A binder for this site on the major sperm protein of Meloidogyne has to cover nonpolar side chains spread across several β-strands while satisfying the charged and hydrogen-bonding groups among them. Here the binder was a nanobody (VHH). All structures and effects on binding were computed by a predictive model rather than measured.

Target sequence: MESLSISPTIARCLSEGDHFYISIRNEGETRFAFKIKISNTAYYKVSENYGFVNPTSTKIIGILRLNGRPGNTKLCVCFATTQPNETQTPNSIIPQGSDGEFYKLIILKAVPHFEQNNALSNSVSDD

Starting nanobody: DVQLVESGGGLVQPGGSLRLSCAASESIFSIDLMAWYRQGPGEQRELVAVIKDPGRTAYADSVKGRFTISRDNAKNMVYLLMSNLRPEDTAVYYCNRLIAGPWGQGTQVTVSS

The two are predicted to dock like this:
Amino acid sequence: MESLSISPTIARCLSEGDHFYISIRNEGETRFAFKIKISNTAYYKVSENYGFVNPTSTKIIGILRLNGRPGNTKLCVCFATTQPNETQTPNSIIPQGSDGEFYKLIILKAVPHFEQNNALSNSVSDD
Amino acid sequence: DVQLVESGGGLVQPGGSLRLSCAASESIFSIDLMAWYRQGPGEQRELVAVIKDPGRTAYADSVKGRFTISRDNAKNMVYLLMSNLRPEDTAVYYCNRLIAGPWGQGTQVTVSS
Repeated sequence: MESLSISPTIARCLSEGDHFYISIRNEGETRFAFKIKISNTAYYKVSENYGFVNPTSTKIIGILRLNGRPGNTKLCVCFATTQPNETQTPNSIIPQGSDGEFYKLIILKAVPHFEQNNALSNSVSDD
Repeated sequence: DVQLVESGGGLVQPGGSLRLSCAASESIFSIDLMAWYRQGPGEQRELVAVIKDPGRTAYADSVKGRFTISRDNAKNMVYLLMSNLRPEDTAVYYCNRLIAGPWGQGTQVTVSS
């Protein structure tokens, strides 16, 4: 349990649109299957809904926030232990409707831009 | 809609360095997550590094401490500085968004003595 972590636990993003990532870090010796559950899927897409995180590895999950209302959304990463040579898909290990053996929670906090468009930057730039 | 062209690959000795470049045909917006991937012989494409901005980067464990991803949005460029290269880094390298669009041709990196 303490060998498996998710960061950040609160992810801030722009409600008008954003692209960010979360990390699943496995510092232990156990392989886990994972499943991503989002309480409001109308505004978010993820790069990988199901997968594995190997021992001593980090899994990076991309998250696309679509334009929509500001607010908070719960993202749960559900986990189940697996064997190193597991041949089942993660979807079989944690089927629809299951929360796995345990989960970890991230709050996705979408906030408005607060900006008026600058004369020089109707495009968004990253620093 | 955005075409991505990789360059800077080549043949290099173990321990050597290369800098890969990724040129975008149109502006790379600051909200885009950009990434480098690689595909070795007979292997599946794997994520190598991702960048949102200089303070928000992440790397595959196999390349941490050796590779550095960076970007220059004014020039529509993404870079991968590879140091202390090893034979297992031999692959075709691709850049893309993390939630990927169409793939470019890639650039070959070969690490051999």

Numbering is sequential along each chain and follows no antibody scheme. Initially, all three binding loops (CDR1 to CDR3) met the target. Binder Leu33 lay against target His19, Phe20 and Tyr21, binder Lys52 paired with target Asp18, and binder Leu47, Val50 and Ala58 gathered around target Ile60.

Each trial modified the current lead, meaning the best design up to that point, and only a predicted gain was carried forward. Throughout, substituted residues belong to the binder and the residues they touch belong to the target.

## Trial 1

Asp53 to Thr in CDR2 was combined with Ile99 to Thr in CDR3. Asp53 had no steady partner, whereas Ile99 rested on His19, Val46, Ser47, Gly62, Ile63 and Leu64. The predicted effect was negative. The variant could not be placed reliably, perhaps because the smaller, polar threonine covered this largely nonpolar patch poorly.

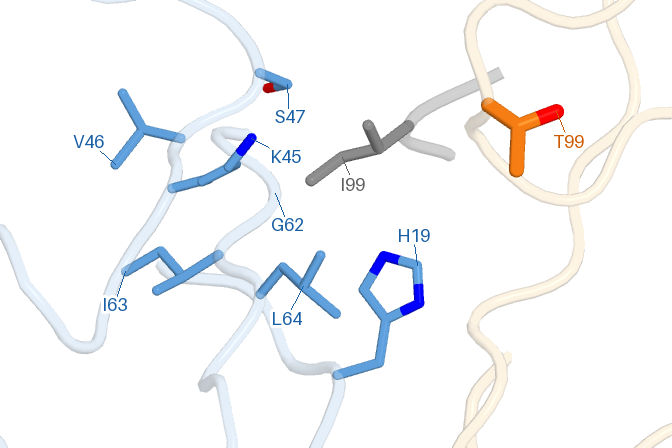
Ile99 to Thr, overlaid on the earlier pose near target His19, Val46 and Leu64, with the old side chain gray, the new one orange and target residues blue. Throughout, dashed lines are the polar contacts of just the one model drawn; the description keeps to bonds found in a majority of the models.

## Trial 2

The substitutions were Phe29 to Val, Asp32 to Ser, Arg56 to Gly and Ile99 to Met. In CDR1, Phe29 made no lasting contact and Asp32 grazed His19; Arg56 in CDR2 brushed Tyr21 and Asp126, and Ile99 occupied its patch. The set was expected to hurt. No dependable binding geometry emerged, and flexible methionine may have fitted less well than branched isoleucine.

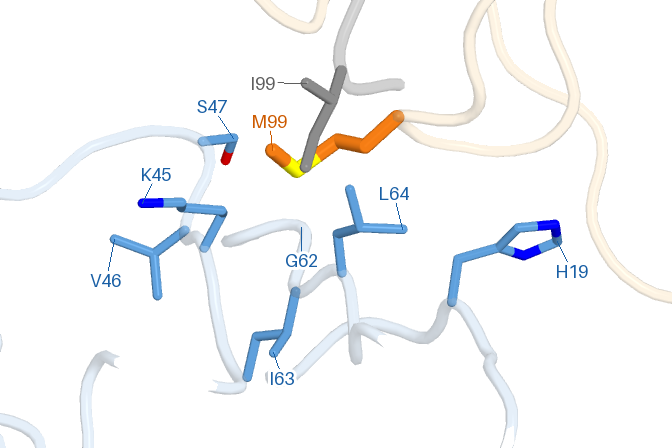
Ile99 to Met beside target Val46, Ser47 and Leu64.

## Trial 3

CDR1 received Ile31 to Thr, Asp32 to Arg and Leu33 to Asn. Ile31 had leaned on Asp18, Asp32 had skimmed His19, and Leu33 had covered His19 through Tyr21. A predicted loss followed, with the nanobody's position uncertain. Asparagine was plausibly a poor replacement for leucine against this aromatic stretch.

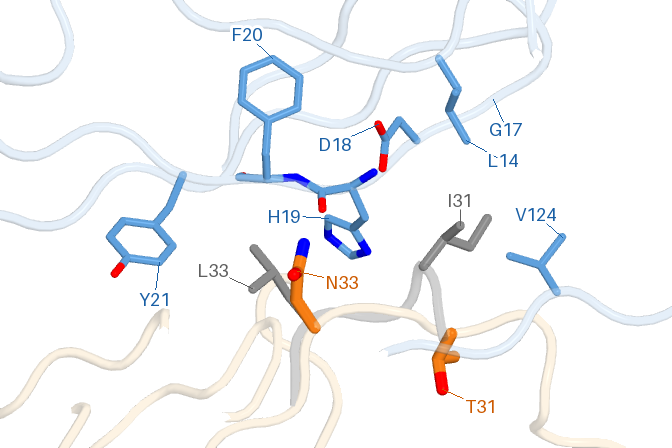
Leu33 to Asn and Ile31 to Thr, overlaid on the earlier pose along target Asp18 through Tyr21.

## Trial 4

Phe29 to Ala and Asp53 to Ile replaced two residues without steady target contacts. The pair was expected to hurt, and the complex was poorly defined. The contacts did not explain this result.

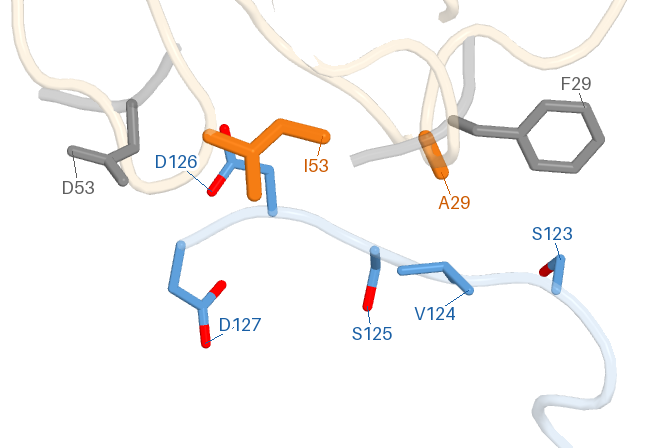
Asp53 to Ile and Phe29 to Ala, overlaid on the earlier pose with target Ser123 through Asp127.

## Trial 5

Gly55 to Ser and Arg56 to Asn altered CDR2, where Gly55 had no regular partner and Arg56 lightly touched Tyr21 and Asp126. The predicted effect was positive, and this variant became the current lead. Ser55 stayed out of steady contact, while Asn56 hydrogen-bonded to Tyr21. A short amide may have suited the tyrosine better than a long, mobile arginine, although serine could also have steadied the loop.

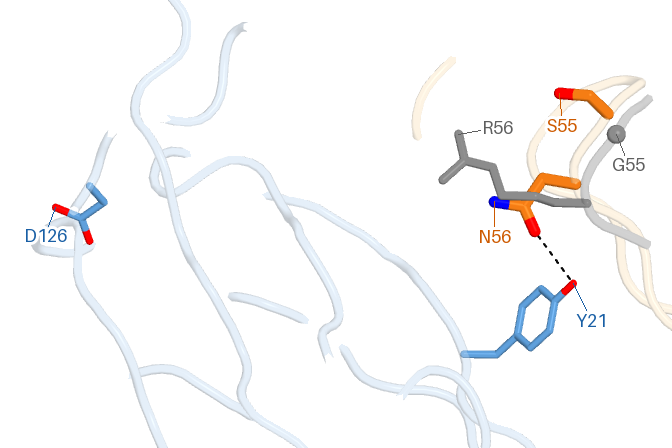
Arg56 to Asn and Gly55 to Ser with target Tyr21 and Asp126.

## Trial 6

This trial combined Asp32 to Asn, Lys52 to Ser, Asn56 to Thr and Ile99 to Leu. Lys52, in CDR2, had formed a salt bridge with Asp18 and a hydrogen bond to the His19 backbone. Asp32 had grazed His19, Asn56 had bonded to Tyr21, and Ile99 had covered Ser47 and Gly62 through Leu64. The predicted loss was large, leaving no trustworthy pose. One likely cause was that short, neutral serine could not replace the lysine's charge pairing.

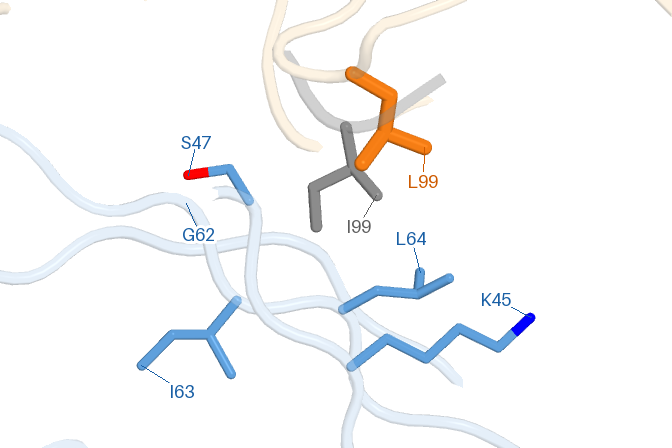
Ile99 to Leu, overlaid on the earlier pose near target Ser47, Gly62 and Leu64.

## Trial 7

Ile31 to Ser and Asp32 to Asn accompanied Leu98 to Ser in CDR3. Ile31 had brushed Leu14 and Gly17 through His19, Asp32 had skimmed His19, and Leu98 had sat on Gly62. These substitutions were expected to hurt considerably. Placement became unreliable, possibly because serine left the surface over Gly62, which has no side chain, unfilled.

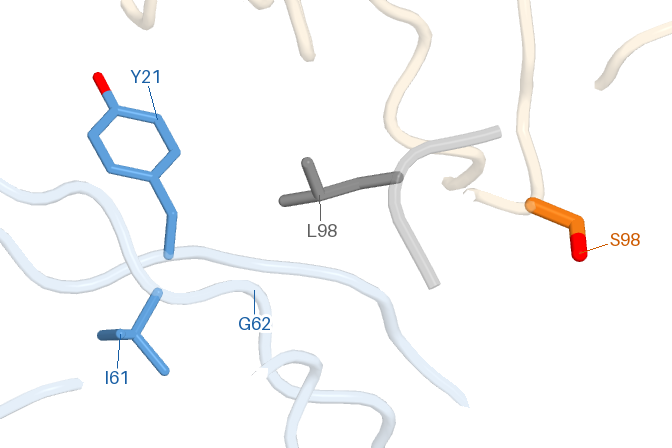
Leu98 to Ser, overlaid on the earlier pose near target Tyr21 and Gly62.

## Trial 8

Ile31 to Thr was paired with Thr57 to Arg in CDR2. Ile31 had made only glancing contacts, and the Thr57 backbone had hydrogen-bonded to Tyr21. The predicted effect was about neutral, so the current lead stood. Thr31 grazed Leu14, Asp18 and His19, and Arg57 merely brushed Tyr21, suggesting that the backbone bond was dispensable.

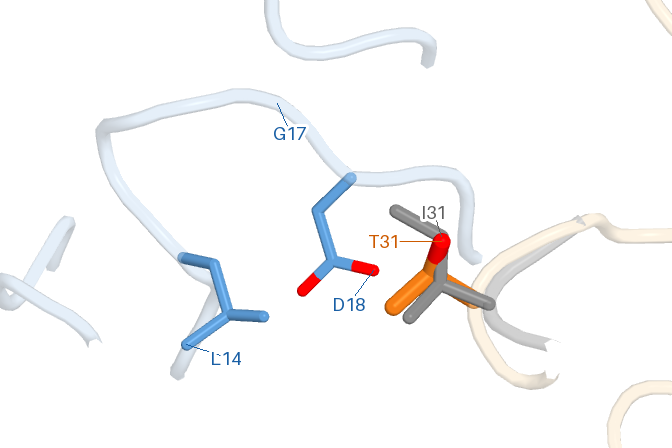
Ile31 to Thr beside target Leu14, Gly17 and Asp18.

## Trial 9

In CDR3, Arg97 to Gly and Leu98 to Tyr changed a residue just touching His19 and its neighbour on Gly62. The result was a large predicted loss without a well-defined complex. Tyrosine may have been too bulky so close to the strand, or glycine may have loosened the loop.

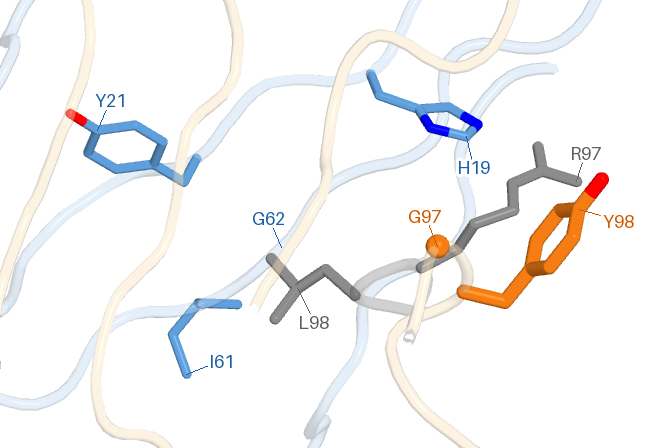
Leu98 to Tyr and Arg97 to Gly, overlaid on the earlier pose near target His19, Tyr21 and Gly62.

## Trial 10

Leu33 to Phe, Asn56 to Val and Leu98 to Ile came next. Leu33 had covered His19 through Tyr21, with a backbone hydrogen bond to His19; Asn56 had bonded to Tyr21, and Leu98 had met Gly62. The predicted effect was strongly negative, and the binding orientation was unresolved. Valine's side chain cannot hydrogen-bond, and either leucine replacement could have disturbed a close fit.

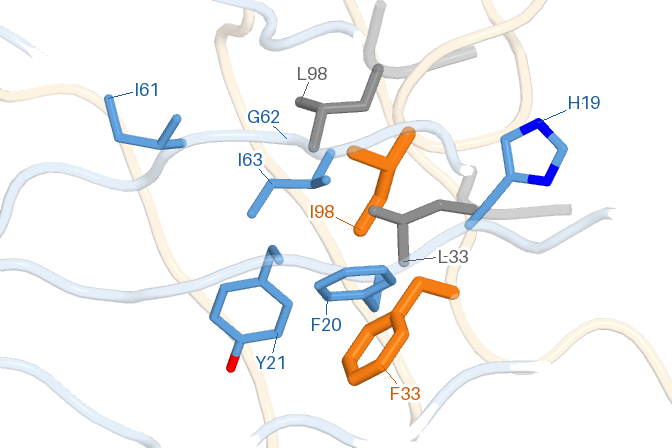
Leu98 to Ile and Leu33 to Phe with target His19, Tyr21 and Gly62.

## Trial 11

The substitutions were Ile31 to Met, Lys52 to Arg and Thr57 to Ile. Ile31 had lain loosely near Asp18, Lys52 had engaged Asp18 and His19, and Thr57 had bonded through its backbone to Tyr21. Together they were expected to hurt. No convincing pose remained; arginine preserved the charge, but its broader tip may not have matched both partners.

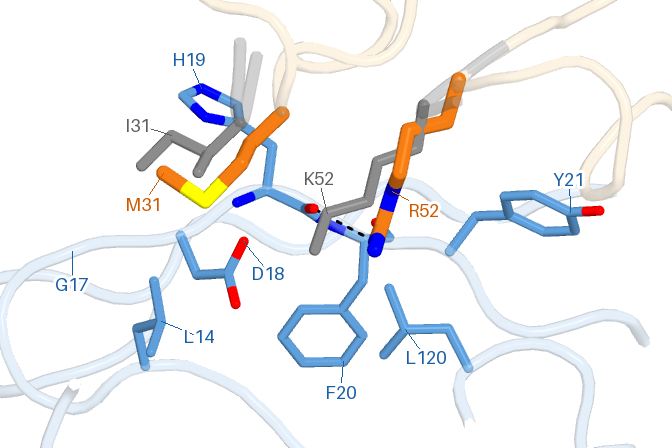
Lys52 to Arg and Ile31 to Met near target Leu14, Asp18 and His19.

## Trial 12

Asn56 to Gly and Thr57 to Gly replaced two hydrogen-bonding partners of Tyr21, and Ile99 to Trp replaced the residue over Ser47 and Gly62 through Leu64. A large predicted loss resulted, and new contacts could not be assigned. Adjacent glycines probably made CDR2 more flexible, and tryptophan may have overfilled the patch.

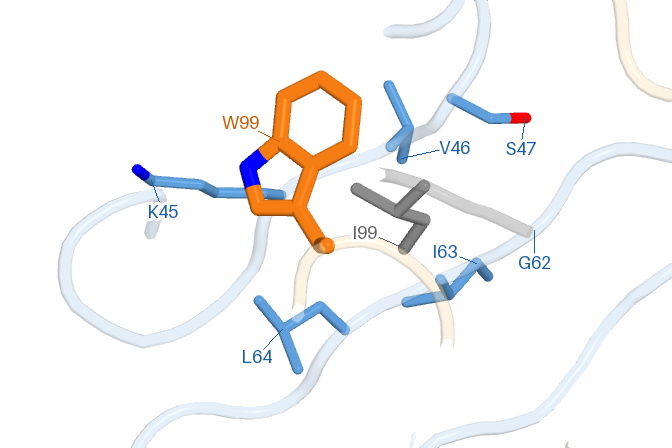
Ile99 to Trp beside target Lys45, Ser47 and Leu64.

## Trial 13

Ser55 to Gly reverted a position without steady contacts, while Ala58 to Asn changed a CDR2 residue lying against Tyr21. The predicted effect was negative, with no secure placement. An amide may have been awkward to bury there, though the reversion could also have contributed.

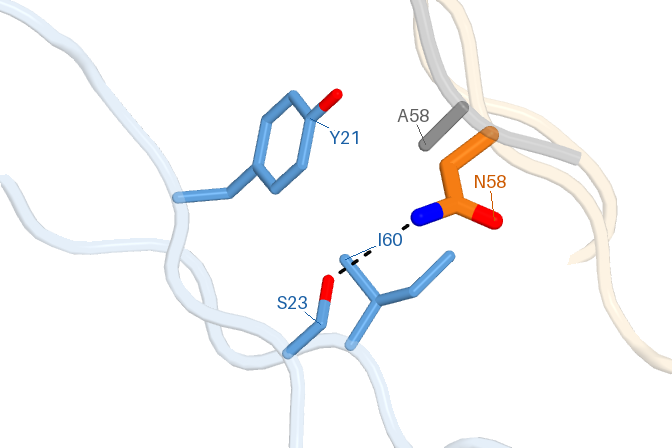
Ala58 to Asn near target Tyr21, Ser23 and Ile60.

## Trial 14

Phe29 to Ser and Ala58 to Phe were tried with Ile31 to Thr and Thr57 to Arg. Phe29 had lacked a steady partner, Ile31 had skimmed the Asp18 region, and Thr57 and Ala58 had contacted Tyr21. The combination was expected to help, and all four substitutions entered the current lead.

Phe58 lay against target Thr58 and Ile60, Thr31 and Arg57 only grazed His19 and Tyr21 respectively, and Ser29 remained unengaged. The ring's added nonpolar coverage was a plausible explanation, since the substitutions at 31 and 57 had been neutral together, but it was not separated from the change at 29.

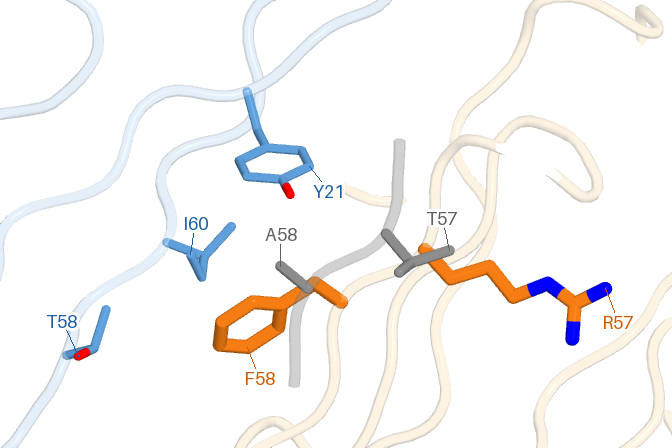
Ala58 to Phe and Thr57 to Arg with target Tyr21, Thr58 and Ile60.

## Trial 15

Asp32 to Glu lengthened a residue brushing His19, and Phe58 to Met replaced the ring on target Thr58 and Ile60. This gave a predicted loss. Glu32 pressed against His19, and Met58 met Tyr21 and Ile60 but not Thr58. Binder Leu33 lost its backbone bond to His19, and binder Ile99 its contact with Val46. Methionine may have covered the strand less effectively than a flat ring, or glutamate may have displaced CDR1.

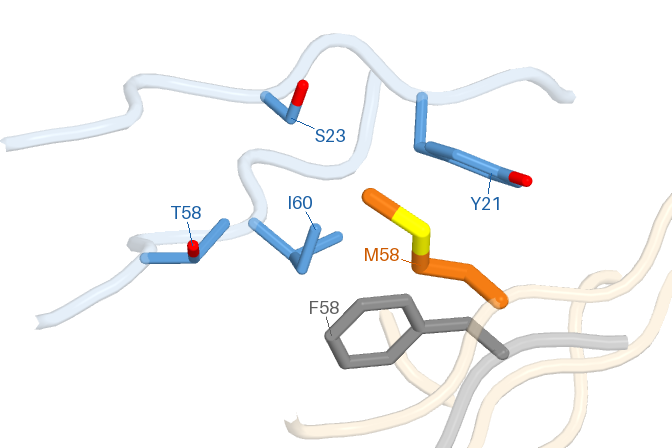
Phe58 to Met near target Tyr21, Thr58 and Ile60.

## Trial 16

Met34 to Leu, Asp53 to Ser and Ala100 to Pro placed one substitution in each loop. Met34 and Asp53 had no consistent contacts, and Ala100 just reached Ser47. The outcome was a predicted gain, and all three were carried into the current lead.

Their own contacts were unchanged. Elsewhere in the binder, Thr31 gained a backbone-to-backbone hydrogen bond with His19, and Asn56 and Phe58 settled against Tyr21, suggesting an indirect effect on loop shape. The Leu33 bond to His19 and the Ile99 contact with Val46 disappeared here too, so neither seemed essential.

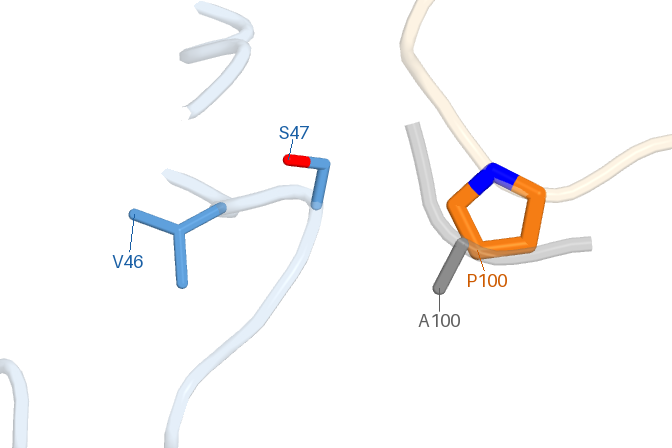
Ala100 to Pro beside target Val46 and Ser47.

## Trial 17

Thr31 to Ile and Phe58 to Asn changed the backbone partner of His19 and the ring spanning target Tyr21, Thr58 and Ile60. The pair was expected to hurt greatly, and no reliable arrangement was found. Because earlier leads had accommodated Ile31, exchanging the ring for a small polar group was the likelier cause.

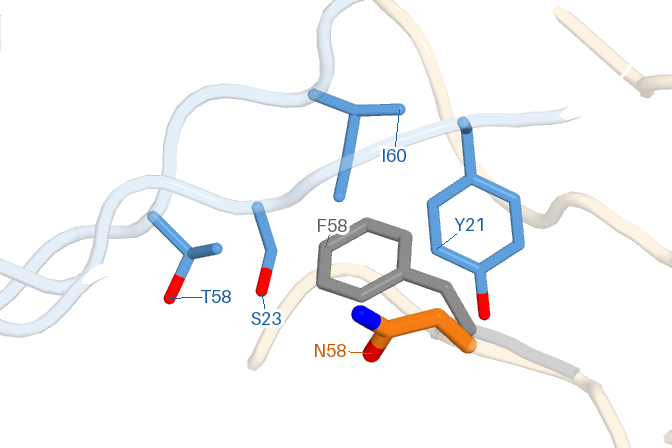
Phe58 to Asn, overlaid on the earlier pose near target Tyr21, Thr58 and Ile60.

## Trial 18

Leu33 to Phe, Asn56 to Asp and Arg97 to Glu were combined. Leu33 had covered His19 through Tyr21, Asn56 had bonded to and leaned on Tyr21, and Arg97 had grazed His19. The predicted effect was strongly negative, and the pose was uncertain. Crowding at 33 was one possible cause, and added negative charge facing a site containing Asp18 was another.

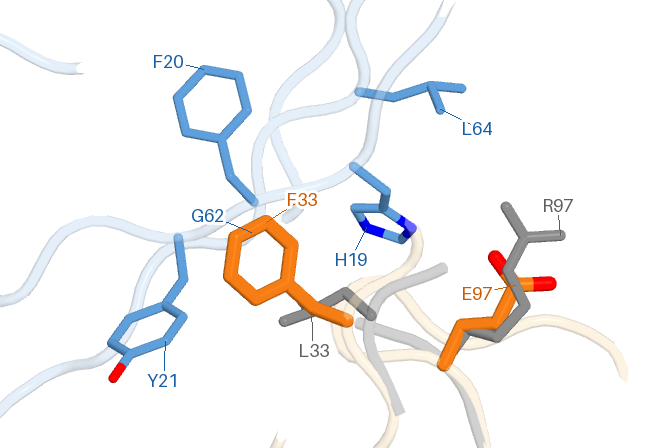
Leu33 to Phe and Arg97 to Glu, overlaid on the earlier pose near target His19, Phe20 and Tyr21.

## Trial 19

The substitutions were Leu33 to Phe, Arg57 to Lys, Phe58 to Tyr and Ile99 to Ser. Leu33 had rested on His19 through Tyr21, Arg57 lightly on Tyr21, Phe58 on Tyr21, Thr58 and Ile60, and Ile99 on His19 and Leu64. The predicted loss was large.

The nanobody adopted a different pose, with Phe33 on Lys45 and Leu64, Tyr58 on Leu66, Ser99 grazing Tyr21 and Lys57 without a steady partner. Changing three packing residues at once probably undermined the original fit.

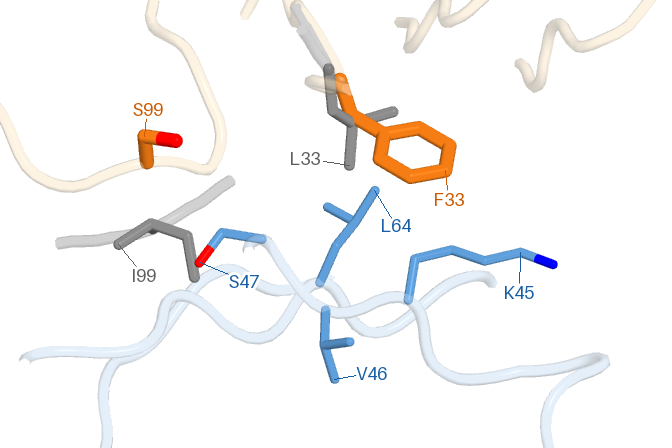
Leu33 to Phe and Ile99 to Ser near target Lys45 and Leu64, with the old binder overlaid on the new pose.

## What the predictions favored

The best design came from trial 16. Relative to the start, it carried Phe29 to Ser, Ile31 to Thr, Met34 to Leu, Asp53 to Ser, Gly55 to Ser, Arg56 to Asn, Thr57 to Arg, Ala58 to Phe and Ala100 to Pro. Its overall predicted gain was large, and its interface was modelled with moderate confidence.

Final nanobody: DVQLVESGGGLVQPGGSLRLSCAASESISSTDLLAWYRQGPGEQRELVAVIKSPSNRFYADSVKGRFTISRDNAKNMVYLLMSNLRPEDTAVYYCNRLIPGPWGQGTQVTVSS

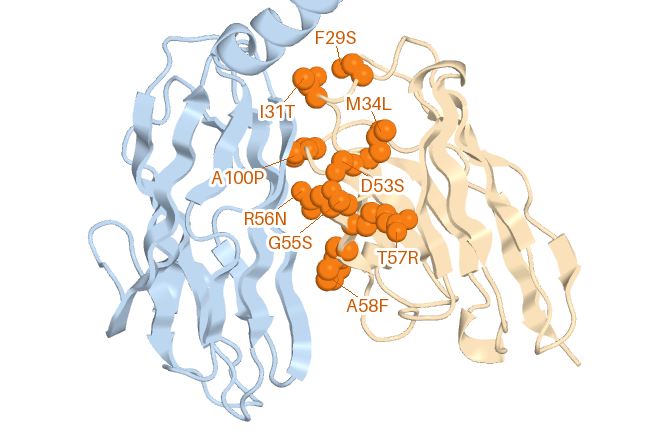
The final complex, with the target pale blue, the binder pale orange and side chains that differ from the start as orange spheres.

Along target Asp18 through Tyr21, the predictions favored lysine at binder position 52 for the salt bridge, leucine at 33 against the aromatic residues, and a short neutral amide at 56 for Tyr21. The backbones of binder Thr31 and Leu98 added hydrogen bonds to His19.

On the neighbouring strands, they favored phenylalanine at 58 reaching from Tyr21 to Thr58 and Ile60, leucine at 98 over Ile60 and Gly62, and isoleucine at 99 between His19 and Leu64. From the binder's framework, Leu47 met Ile60 and Asp61 formed a salt bridge with Arg25.

Because every trial combined substitutions, preferences at single positions remained inferences. With that limit, the predictions favored keeping this close fit and avoiding small polar side chains at 33, 58, 98 and 99, aromatic ones at 33, 98 and 99, and replacement of Lys52.